# Side-chain substitutions in a nanobody against a BON domain-containing protein

The starting design was a 114-residue nanobody (VHH) modelled against a BON domain-containing protein.

Target sequence: MMTHESGKDPRSASRSKDREDLAQCIEGYIERRASGRIRDLHVVCSEDKIILQGRSRTYHAKQLAQEAALDLTDGHSLLANQIVVC

Starting nanobody: QVQLVESGGGLVQVGGSLRLSCVVSGSVHFKLPLGWYRQAPGKRREMVADISGPVDEKYAGSVKGRFTISRDNAKKTSYLQMNNVKPEDTGVYYCRLLTLYSYWGQGTQVTVSS

Co-folded model of the target and the binder:
């Protein structure tokens, strides 16, 4: 990776893309693992945290989403399951 | 500390085959999403294939049907089988392990000659 002028840190931009790529990967895996039962599913990845957002009718589906996300982490990330059961 | 080491690059004739390897070492779960990327001179690095979770393989359109990504969890190794190679496949091939802080290998050169 080469640095760019314009005041932006290329490594910071690369990390943002990595987090977006990971979030999309986790979303896809959750959709398959929970059989699409998480509505408005959205995954947010920050520097040290992975946040699951969405709505579910059952705690079982919320639990499946959490298990799916944990399968795709390296053990150094905090997982916050904010899926609402309603 | 995590290291990715690619190997298997070299000179290959148009229409030929080549298999690239990426060995992952260090304190990391190998089931993390893993991908192969390439960069030709003067071009941007592009995704070639990735494998994430137990069921998702994705391929760039230009390599679909010719390249196959696979993973051997016991050996912590990913393979990229390149068949029916074309001149546009020439470039440096990189392995990427996707976490919150992606790990990249140093790359292996593939050169397709007539």
């Amino acid at each position: 990776m080469m640095t760019h002028e314009s005041g932006k840190d290329p490594r910071s931009a690369s990390r943002s893309k990595d987090r977006e790529d990971l979030a999309q990967c986790i979303e896809g895996y959750i959709e398959r693992r929970a059989s699409g039962r998480i509505r408005d599913l959205h995954v947010v990845c920050s520097e040290d945290k992975i946040i699951l957002q969405g709505r579910s009718r059952t705690y079982h589906a919320k639990q499946l989403a959490q298990e799916a996300a944990l399968d795709l982490t390296d053990g150094h990330s905090l997982l916050a399951n904010q899926i609402v059961v309603c | 500390q995590v290291q990715l080491v690619e190997s298997g690059g070299g000179l290959v004739q148009v229409g030929g085959s080549l298999r690239l390897s990426c060995v992952v070492s260090g304190s990391v779960h190998f089931k993390l999403p893993l991908g192969w990327y390439r960069q030709a001179p003067g071009k941007r690095r592009e995704m070639v294939a990735d494998i994430s979770g137990p069921v998702d393989e994705k391929y760039a359109g230009s390599v679909k049907g010719r390249f196959t990504i696979s993973r051997d969890n016991a050996k912590k190794t990913s393979y990229l089988q390149m068949n029916n190679v074309k001149p546009e496949d020439t470039g440096v091939y990189y392995c990427r392990l996707l976490t919150l802080y992606s790990y990249w290998g140093q790359g292996t050169q593939v050169t397709v000659s007539s």

All structures and binding changes were computed, not measured. Numbering is sequential along each chain, without an antibody numbering scheme.

In CDR1, Lys31 formed a salt bridge with target Asp71, while Leu32 and Pro33 lay against target Leu72, Thr73 and Cys25. In CDR2, Pro54 met target Tyr29 and Asp56 paired with target Arg32. In CDR3, Arg96 paired with target Asp18 and Asp21, and Leu98 and Leu100 covered target Leu22.

Each mutant was compared with the parent sequence, meaning the best design up to that point. All substitutions were in the binder.

## 1. His29Ser + Leu32Ile + Pro33Phe + Pro54Leu

His29 grazed target Thr73, Leu32 touched Leu72 and Thr73, and the prolines met Cys25 and Tyr29. With these substitutions, the binder was expected to bind far more tightly, and the mutant became the parent sequence.

In a shifted pose, Ser29 hydrogen-bonded to the backbone of target Leu72, and Ile32 also reached Leu22. Phe33 and Leu54 kept the prolines' partners. Fuller coverage of nonpolar helix surface probably helped, though no substitution was isolated.

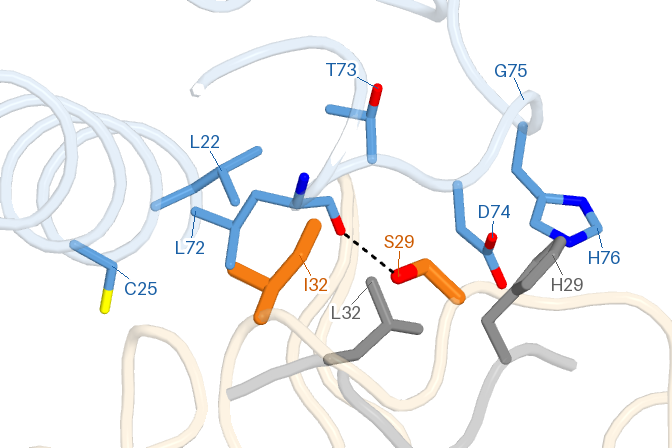
Leu32Ile and His29Ser near target Leu22, Leu72 and Thr73, with old side chains gray, new ones orange and target residues blue. The close-ups each come from a single predicted structure, whose polar contacts are dashed; a bond that most other predictions lack is treated as absent in the text.

## 2. Ser29Ala + Asp56Met + Leu98Trp + Leu100Phe

Ser29 bonded to target Leu72, Asp56 paired with Arg32, and both CDR3 leucines touched Leu22. The modelled complex seemed far more loosely bound.

No reliable pose emerged. Lost polar bonds or aromatic crowding around target Leu22 could have been responsible.

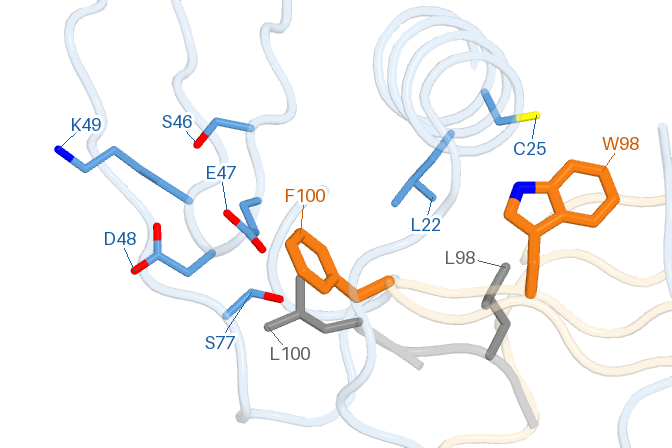
Leu100Phe and Leu98Trp near target Leu22, Glu47 and Asp48.

## 3. Ser52Asn + Gly53Leu + Tyr101Arg

Ser52 rested on target Cys25, Gly53 skimmed Tyr29, Arg32 and Leu72, and Tyr101 lay against Arg15. Predicted affinity fell sharply.

The pose shifted and Leu53 met target Tyr29 and Leu72, but neither Asn52 nor Arg101 found a stable partner. Asparagine may have fitted poorly beside target Cys25.

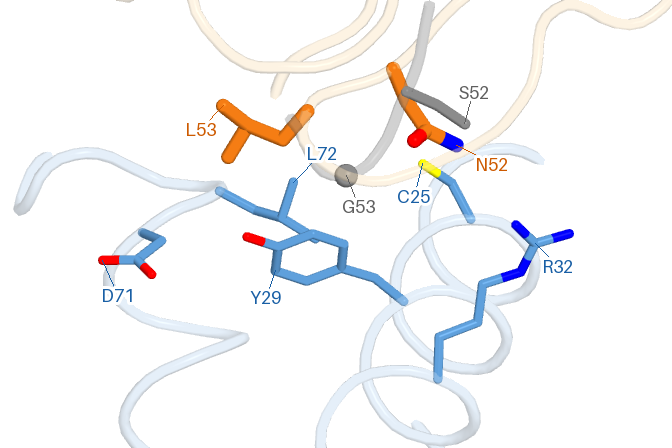
Gly53Leu and Ser52Asn near target Cys25, Tyr29 and Leu72.

## 4. Val28Gly + Lys31Leu + Gly53Leu

Val28 brushed target His76, Lys31 paired with Asp71 and Asp74, and Gly53 lay close to Tyr29. The mutant showed a predicted loss of affinity.

The binder moved, with Gly28 forming a backbone hydrogen bond to target Thr73 and Leu53 meeting Tyr29. Leu31 had no lasting contact, and Ser29 lost its hold. This mixed exchange did not identify a cause.

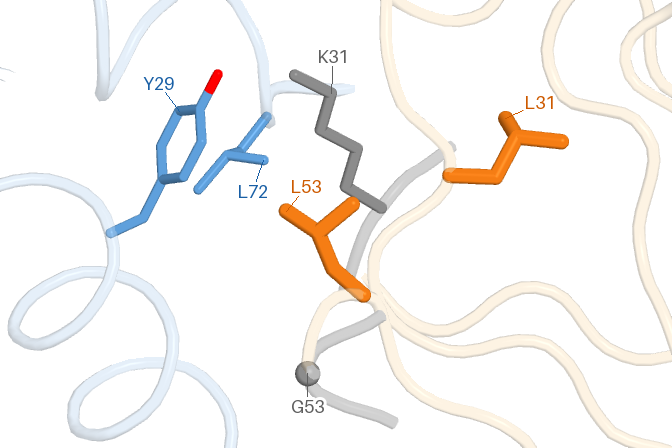
Lys31Leu and Gly53Leu near target Tyr29 and Leu72, with the old binder overlaid on the new pose.

## 5. Ser29Gly + Thr99Ser

Ser29 engaged target Leu72 and Thr73, whereas Thr99 only brushed Leu22. The pair made predicted binding weaker, and the parent sequence was retained.

Ser99 behaved like the threonine, but Gly29 merely grazed target His76. Removing the serine side chain from this helix end was the likelier cause.

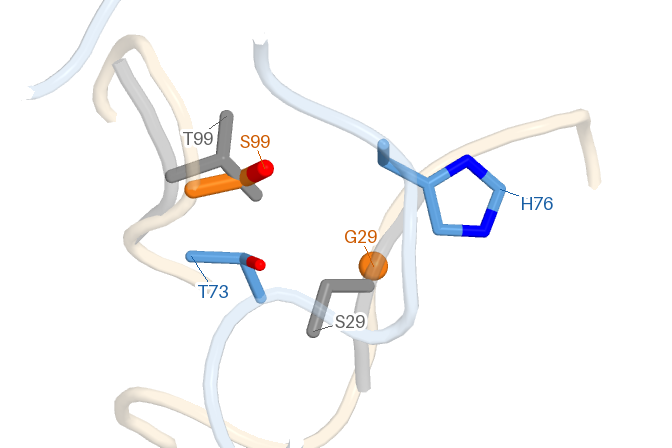
Ser29Gly and Thr99Ser with target Thr73 and His76, the old binder overlaid on the new pose.

## 6. Val28Gly + Ser29Thr + Gly53Leu

Val28 and Gly53 made only glancing contacts, while Ser29 bonded to target Leu72. The predicted effect was a severe impairment.

The binder could not be placed reliably. Mutant 4 had held a pose with Gly28 and Leu53, which cast suspicion on the branched Thr29, although those mutants also differed at position 31.

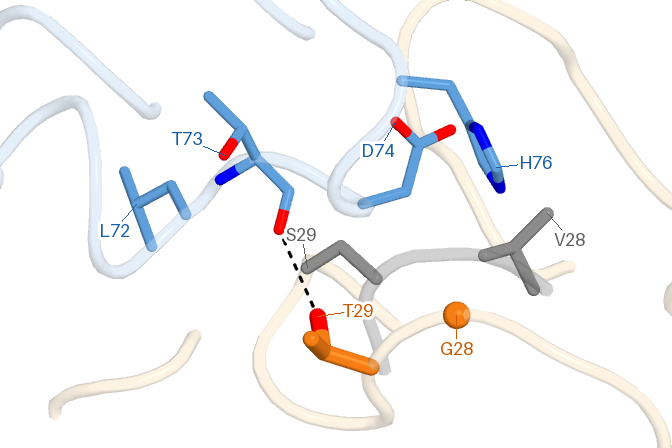
Ser29Thr and Val28Gly near target Leu72, Thr73 and His76.

## 7. Val28Gly + Glu57Thr + Tyr101Arg

Val28 brushed target His76, Glu57 in CDR2 had no consistent partner, and Tyr101 touched Arg15. The binder was expected to bind more tightly, and this mutant became the parent sequence.

The new residues made little contact, with Arg101 just reaching target Asp18. Elsewhere, Ile32 gained target Cys25 and Leu100 gained Ser77. A more positive binder may have suited this acidic surface.

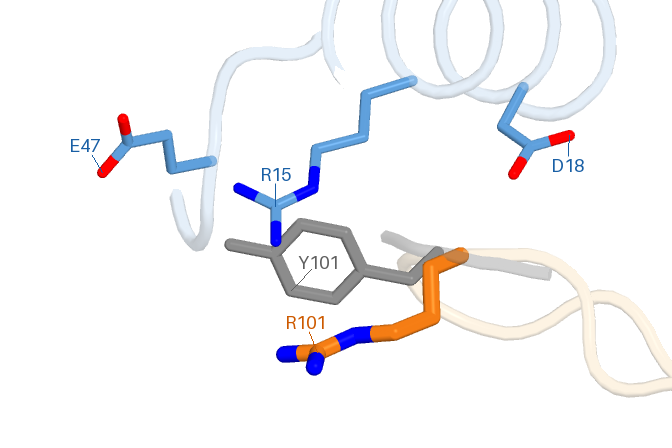
Tyr101Arg near target Arg15, Asp18 and Glu47.

## 8. Asp56Glu + Arg96Asn + Thr99Gly + Leu100Arg

Asp56 paired with target Arg32, and Arg96 with Asp18 and Asp21. Thr99 grazed target Leu22 and Leu100 touched Ser77. The modelled complex seemed much looser.

No dependable pose was found. Asn96 could not supply arginine's positive charge, a plausible cost among several.

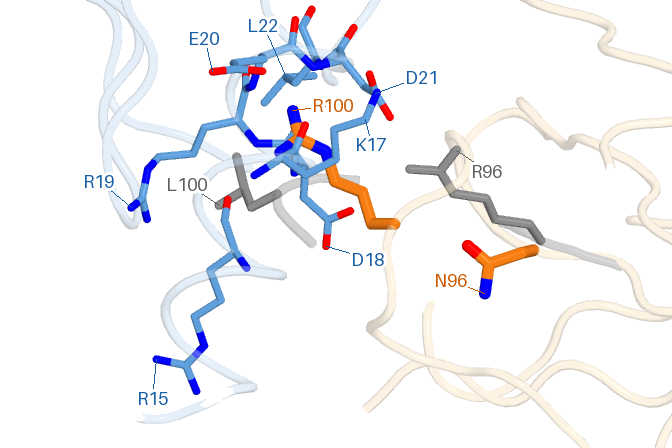
Leu100Arg and Arg96Asn near target Asp18, Asp21 and Leu22, with the mutant overlaid on the earlier pose.

## 9. Lys31Leu + Gly53Leu

Lys31 paired with target Asp71 and Asp74, and the Gly53 backbone hydrogen-bonded to Arg32. Predicted affinity rose sharply, and the mutant became the parent sequence.

Leu31 made no persistent contact. In a shifted pose, however, Leu53 and Phe30 both settled against target Tyr29, and Ser29 exchanged its hydrogen bond for packing on Leu72 and Asp74. Burying the tyrosine ring apparently outweighed the lost polar bonds. The design differed from mutant 4 only by Thr57 and Arg101, so the pair's value seemed to depend on its background.

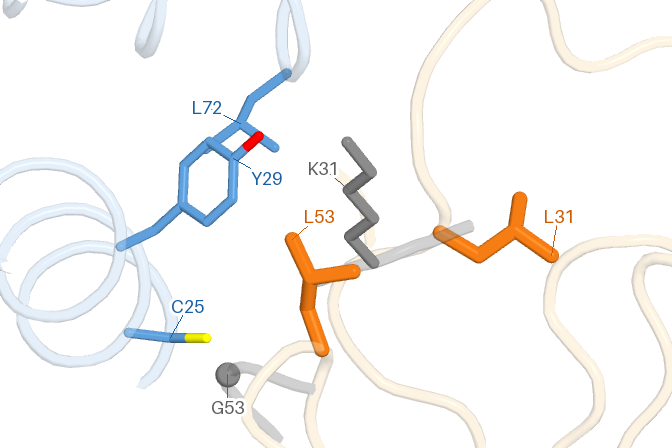
Gly53Leu and Lys31Leu near target Cys25, Tyr29 and Leu72, with the old binder overlaid on the new pose.

## 10. Phe30Ile + Leu53Ile

Phe30 touched target Tyr29, Asp71 and Leu72 and formed a backbone hydrogen bond with Asp71. Leu53 also touched Tyr29. Predicted affinity was about equal, and the parent sequence was kept.

The isoleucines preserved these contacts, suggesting that neither an aromatic ring at 30 nor leucine's exact shape at 53 was essential.

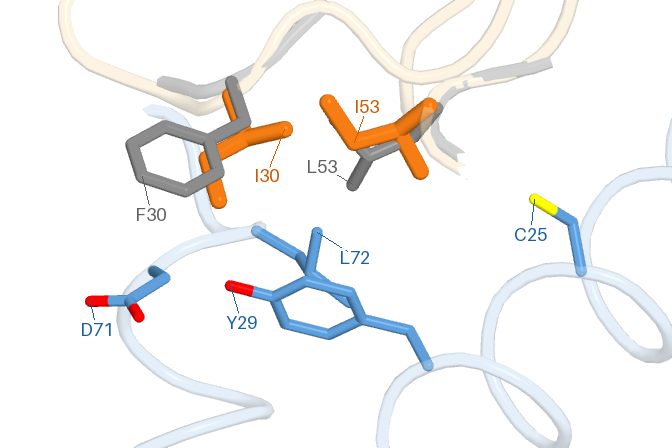
Phe30Ile and Leu53Ile near target Tyr29, Asp71 and Leu72.

## 11. Ser29His + Ile32Val + Phe33Trp

Ser29 lay along target Leu72 to Asp74. Ile32 sat among Leu22, Cys25, Ile26 and Leu72, and Phe33 covered Asp21, Leu22 and Cys25. The substitutions made predicted binding far weaker.

The pose was unresolved. Valine may have underfilled the hydrophobic patch, while the larger residues may have crowded its edges.

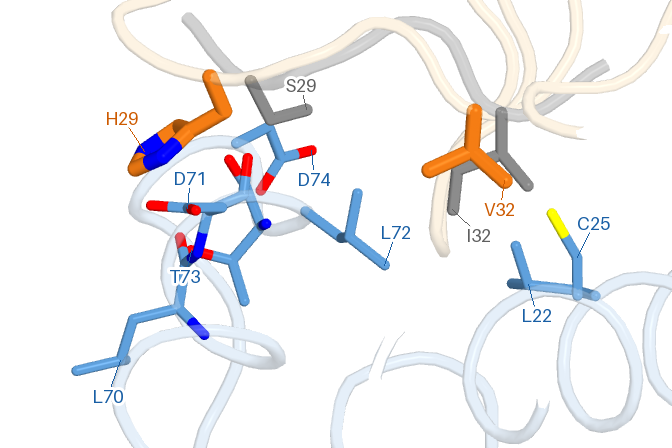
Ile32Val and Ser29His near target Leu22, Cys25 and Leu72.

## 12. Phe30Leu + Ile32Trp

Phe30 engaged target Tyr29, Asp71 and Leu72, and Ile32 occupied the adjacent hydrophobic patch. A large impairment was predicted.

The binder shifted, Trp32 kept target Leu22 and Leu72 but lost Cys25 and Ile26, and Leu30 disengaged. Since isoleucine had been tolerated at 30, the bulky tryptophan was the stronger suspect.

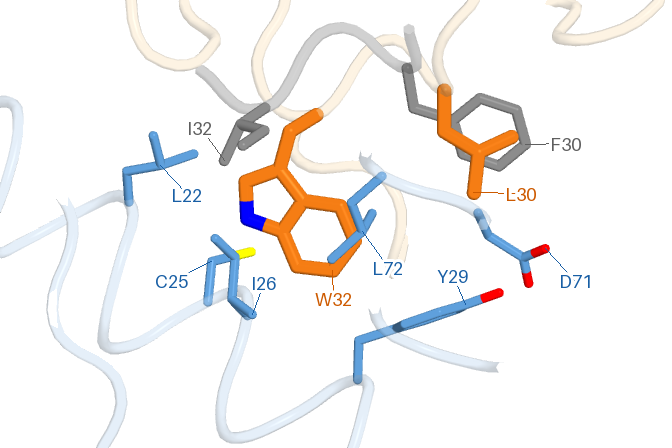
Ile32Trp and Phe30Leu near target Leu22, Ile26, Tyr29 and Leu72.

## 13. Phe33Ile + Lys58Arg

Phe33 covered target Asp21, Leu22 and Cys25, while Lys58 in CDR2 sat near the like-charged Lys17. The binder was expected to bind about as tightly, and the parent sequence stayed.

Arg58 remained near target Lys17 but added a salt bridge with Asp21. Ile33 lost target Cys25, and CDR3 lost Glu47. These changes may have cancelled.

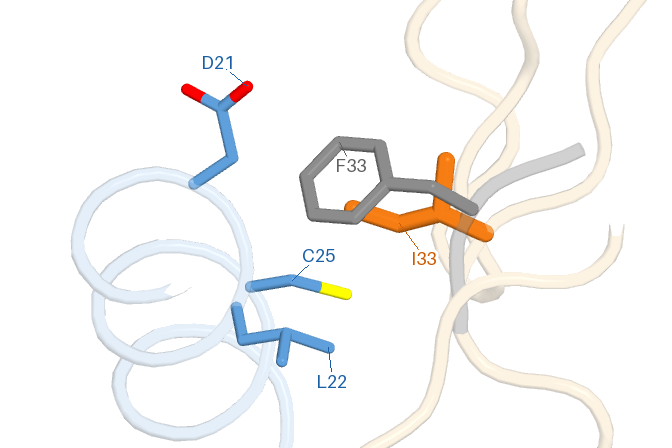
Phe33Ile near target Asp21, Leu22 and Cys25.

## 14. Ser29Asn + Ile32Tyr + Leu53Trp + Leu54Gln

Ser29 and Ile32 flanked target Leu72, both leucines touched Tyr29, and Leu54 also met Cys25 and Gly28. The modelled complex seemed far more loosely bound.

In a shifted pose, Asn29 made a backbone hydrogen bond with target Asp71 and Trp53 covered Cys25 and Tyr29. However, Tyr32 lost target Ile26 and Leu72, and Gln54 only grazed Cys25. Disrupted nonpolar packing probably dominated.

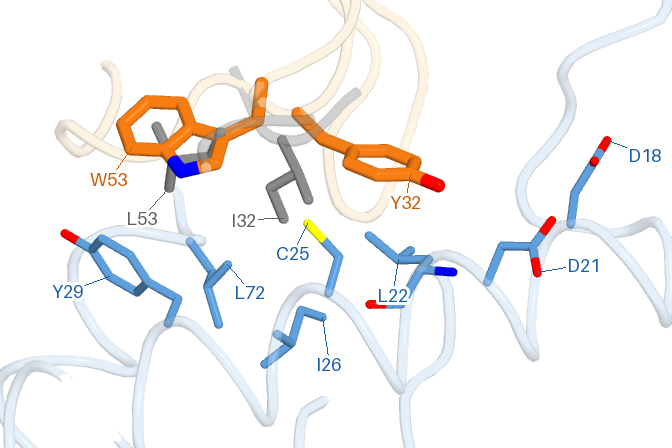
Ile32Tyr and Leu53Trp near target Cys25, Ile26, Tyr29 and Leu72.

## 15. Phe30Asp + Leu54Thr + Leu100Tyr

Phe30 and Leu54 lay against target Tyr29, and Leu100 touched Glu47 and Ile50. The mutant showed a large predicted loss of affinity.

The binder adopted a different pose, with Thr54 hydrogen-bonded to target Tyr29 and Tyr100 to Ser77. Asp30 sat near target Asp74, so charge repulsion and lost hydrophobic cover probably outweighed those bonds.

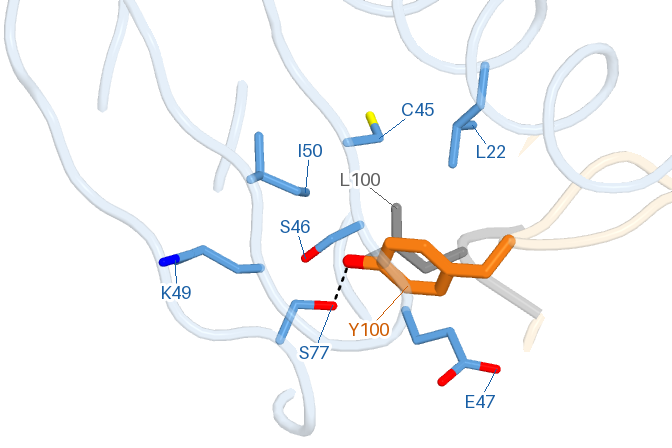
Leu100Tyr near target Leu22, Glu47, Ile50 and Ser77.

## 16. Ile32Tyr + Leu54Arg + Leu100Phe

Ile32 filled the patch around target Ile26, Leu54 lay on Cys25, Gly28 and Tyr29, and Leu100 met Glu47 and Ile50. Predicted binding was much weaker.

No credible pose remained. Aromatic bulk at 32 or 100, or a charge on the nonpolar surface at 54, could each have contributed.

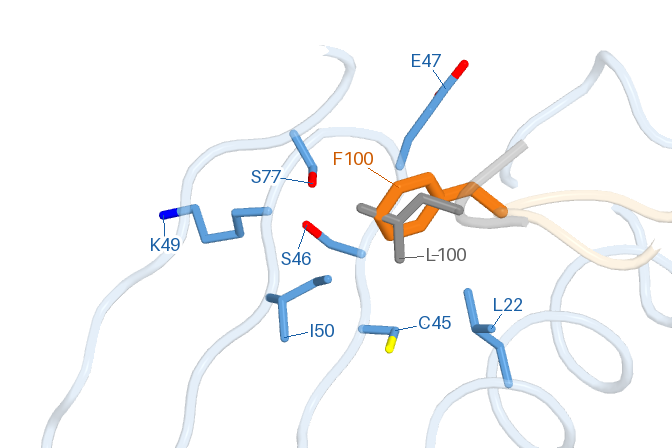
Leu100Phe near target Leu22, Glu47 and Ile50.

## Best design and target preferences

Mutant 9 was the best overall, with a confidently modelled interface and far stronger predicted binding than the start. It combined the substitutions of mutants 1, 7 and 9.

Final nanobody: QVQLVESGGGLVQVGGSLRLSCVVSGSGSFLIFLGWYRQAPGKRREMVADISLLVDTKYAGSVKGRFTISRDNAKKTSYLQMNNVKPEDTGVYYCRLLTLRSYWGQGTQVTVSS

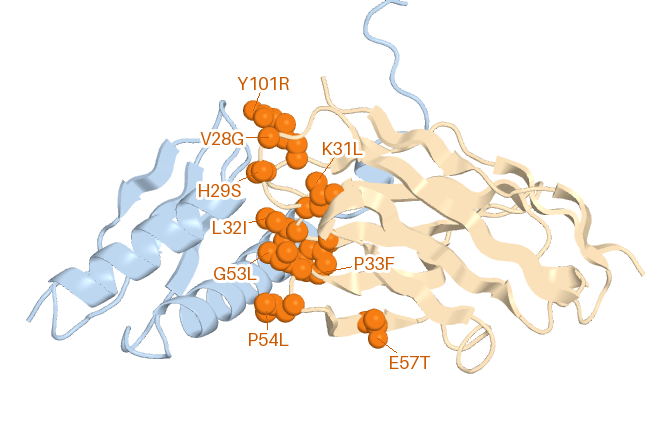
The whole final complex, with the target pale blue, the binder pale orange and side chains that differ from the start as orange spheres.

The predictions favored hydrophobic cover of target Leu22, Cys25, Ile26, Tyr29 and Leu72. Binder Ile32 sat at the centre, supported by phenylalanine or isoleucine at 30 and 33, leucine or isoleucine at 53, and leucine at 54, 98 and 100. Small, polar Ser29 suited the edge. Positive charges complemented the acidic rim, with Arg96 pairing with target Asp18, and Arg101 with Asp48 and Asp74.

The predictions disfavored mutants that replaced Ser29 or Arg96, or carried aromatics at 32 or 100, an acid at 30, or polar residues at 54. Because substitutions were always combined, these preferences remain inferences.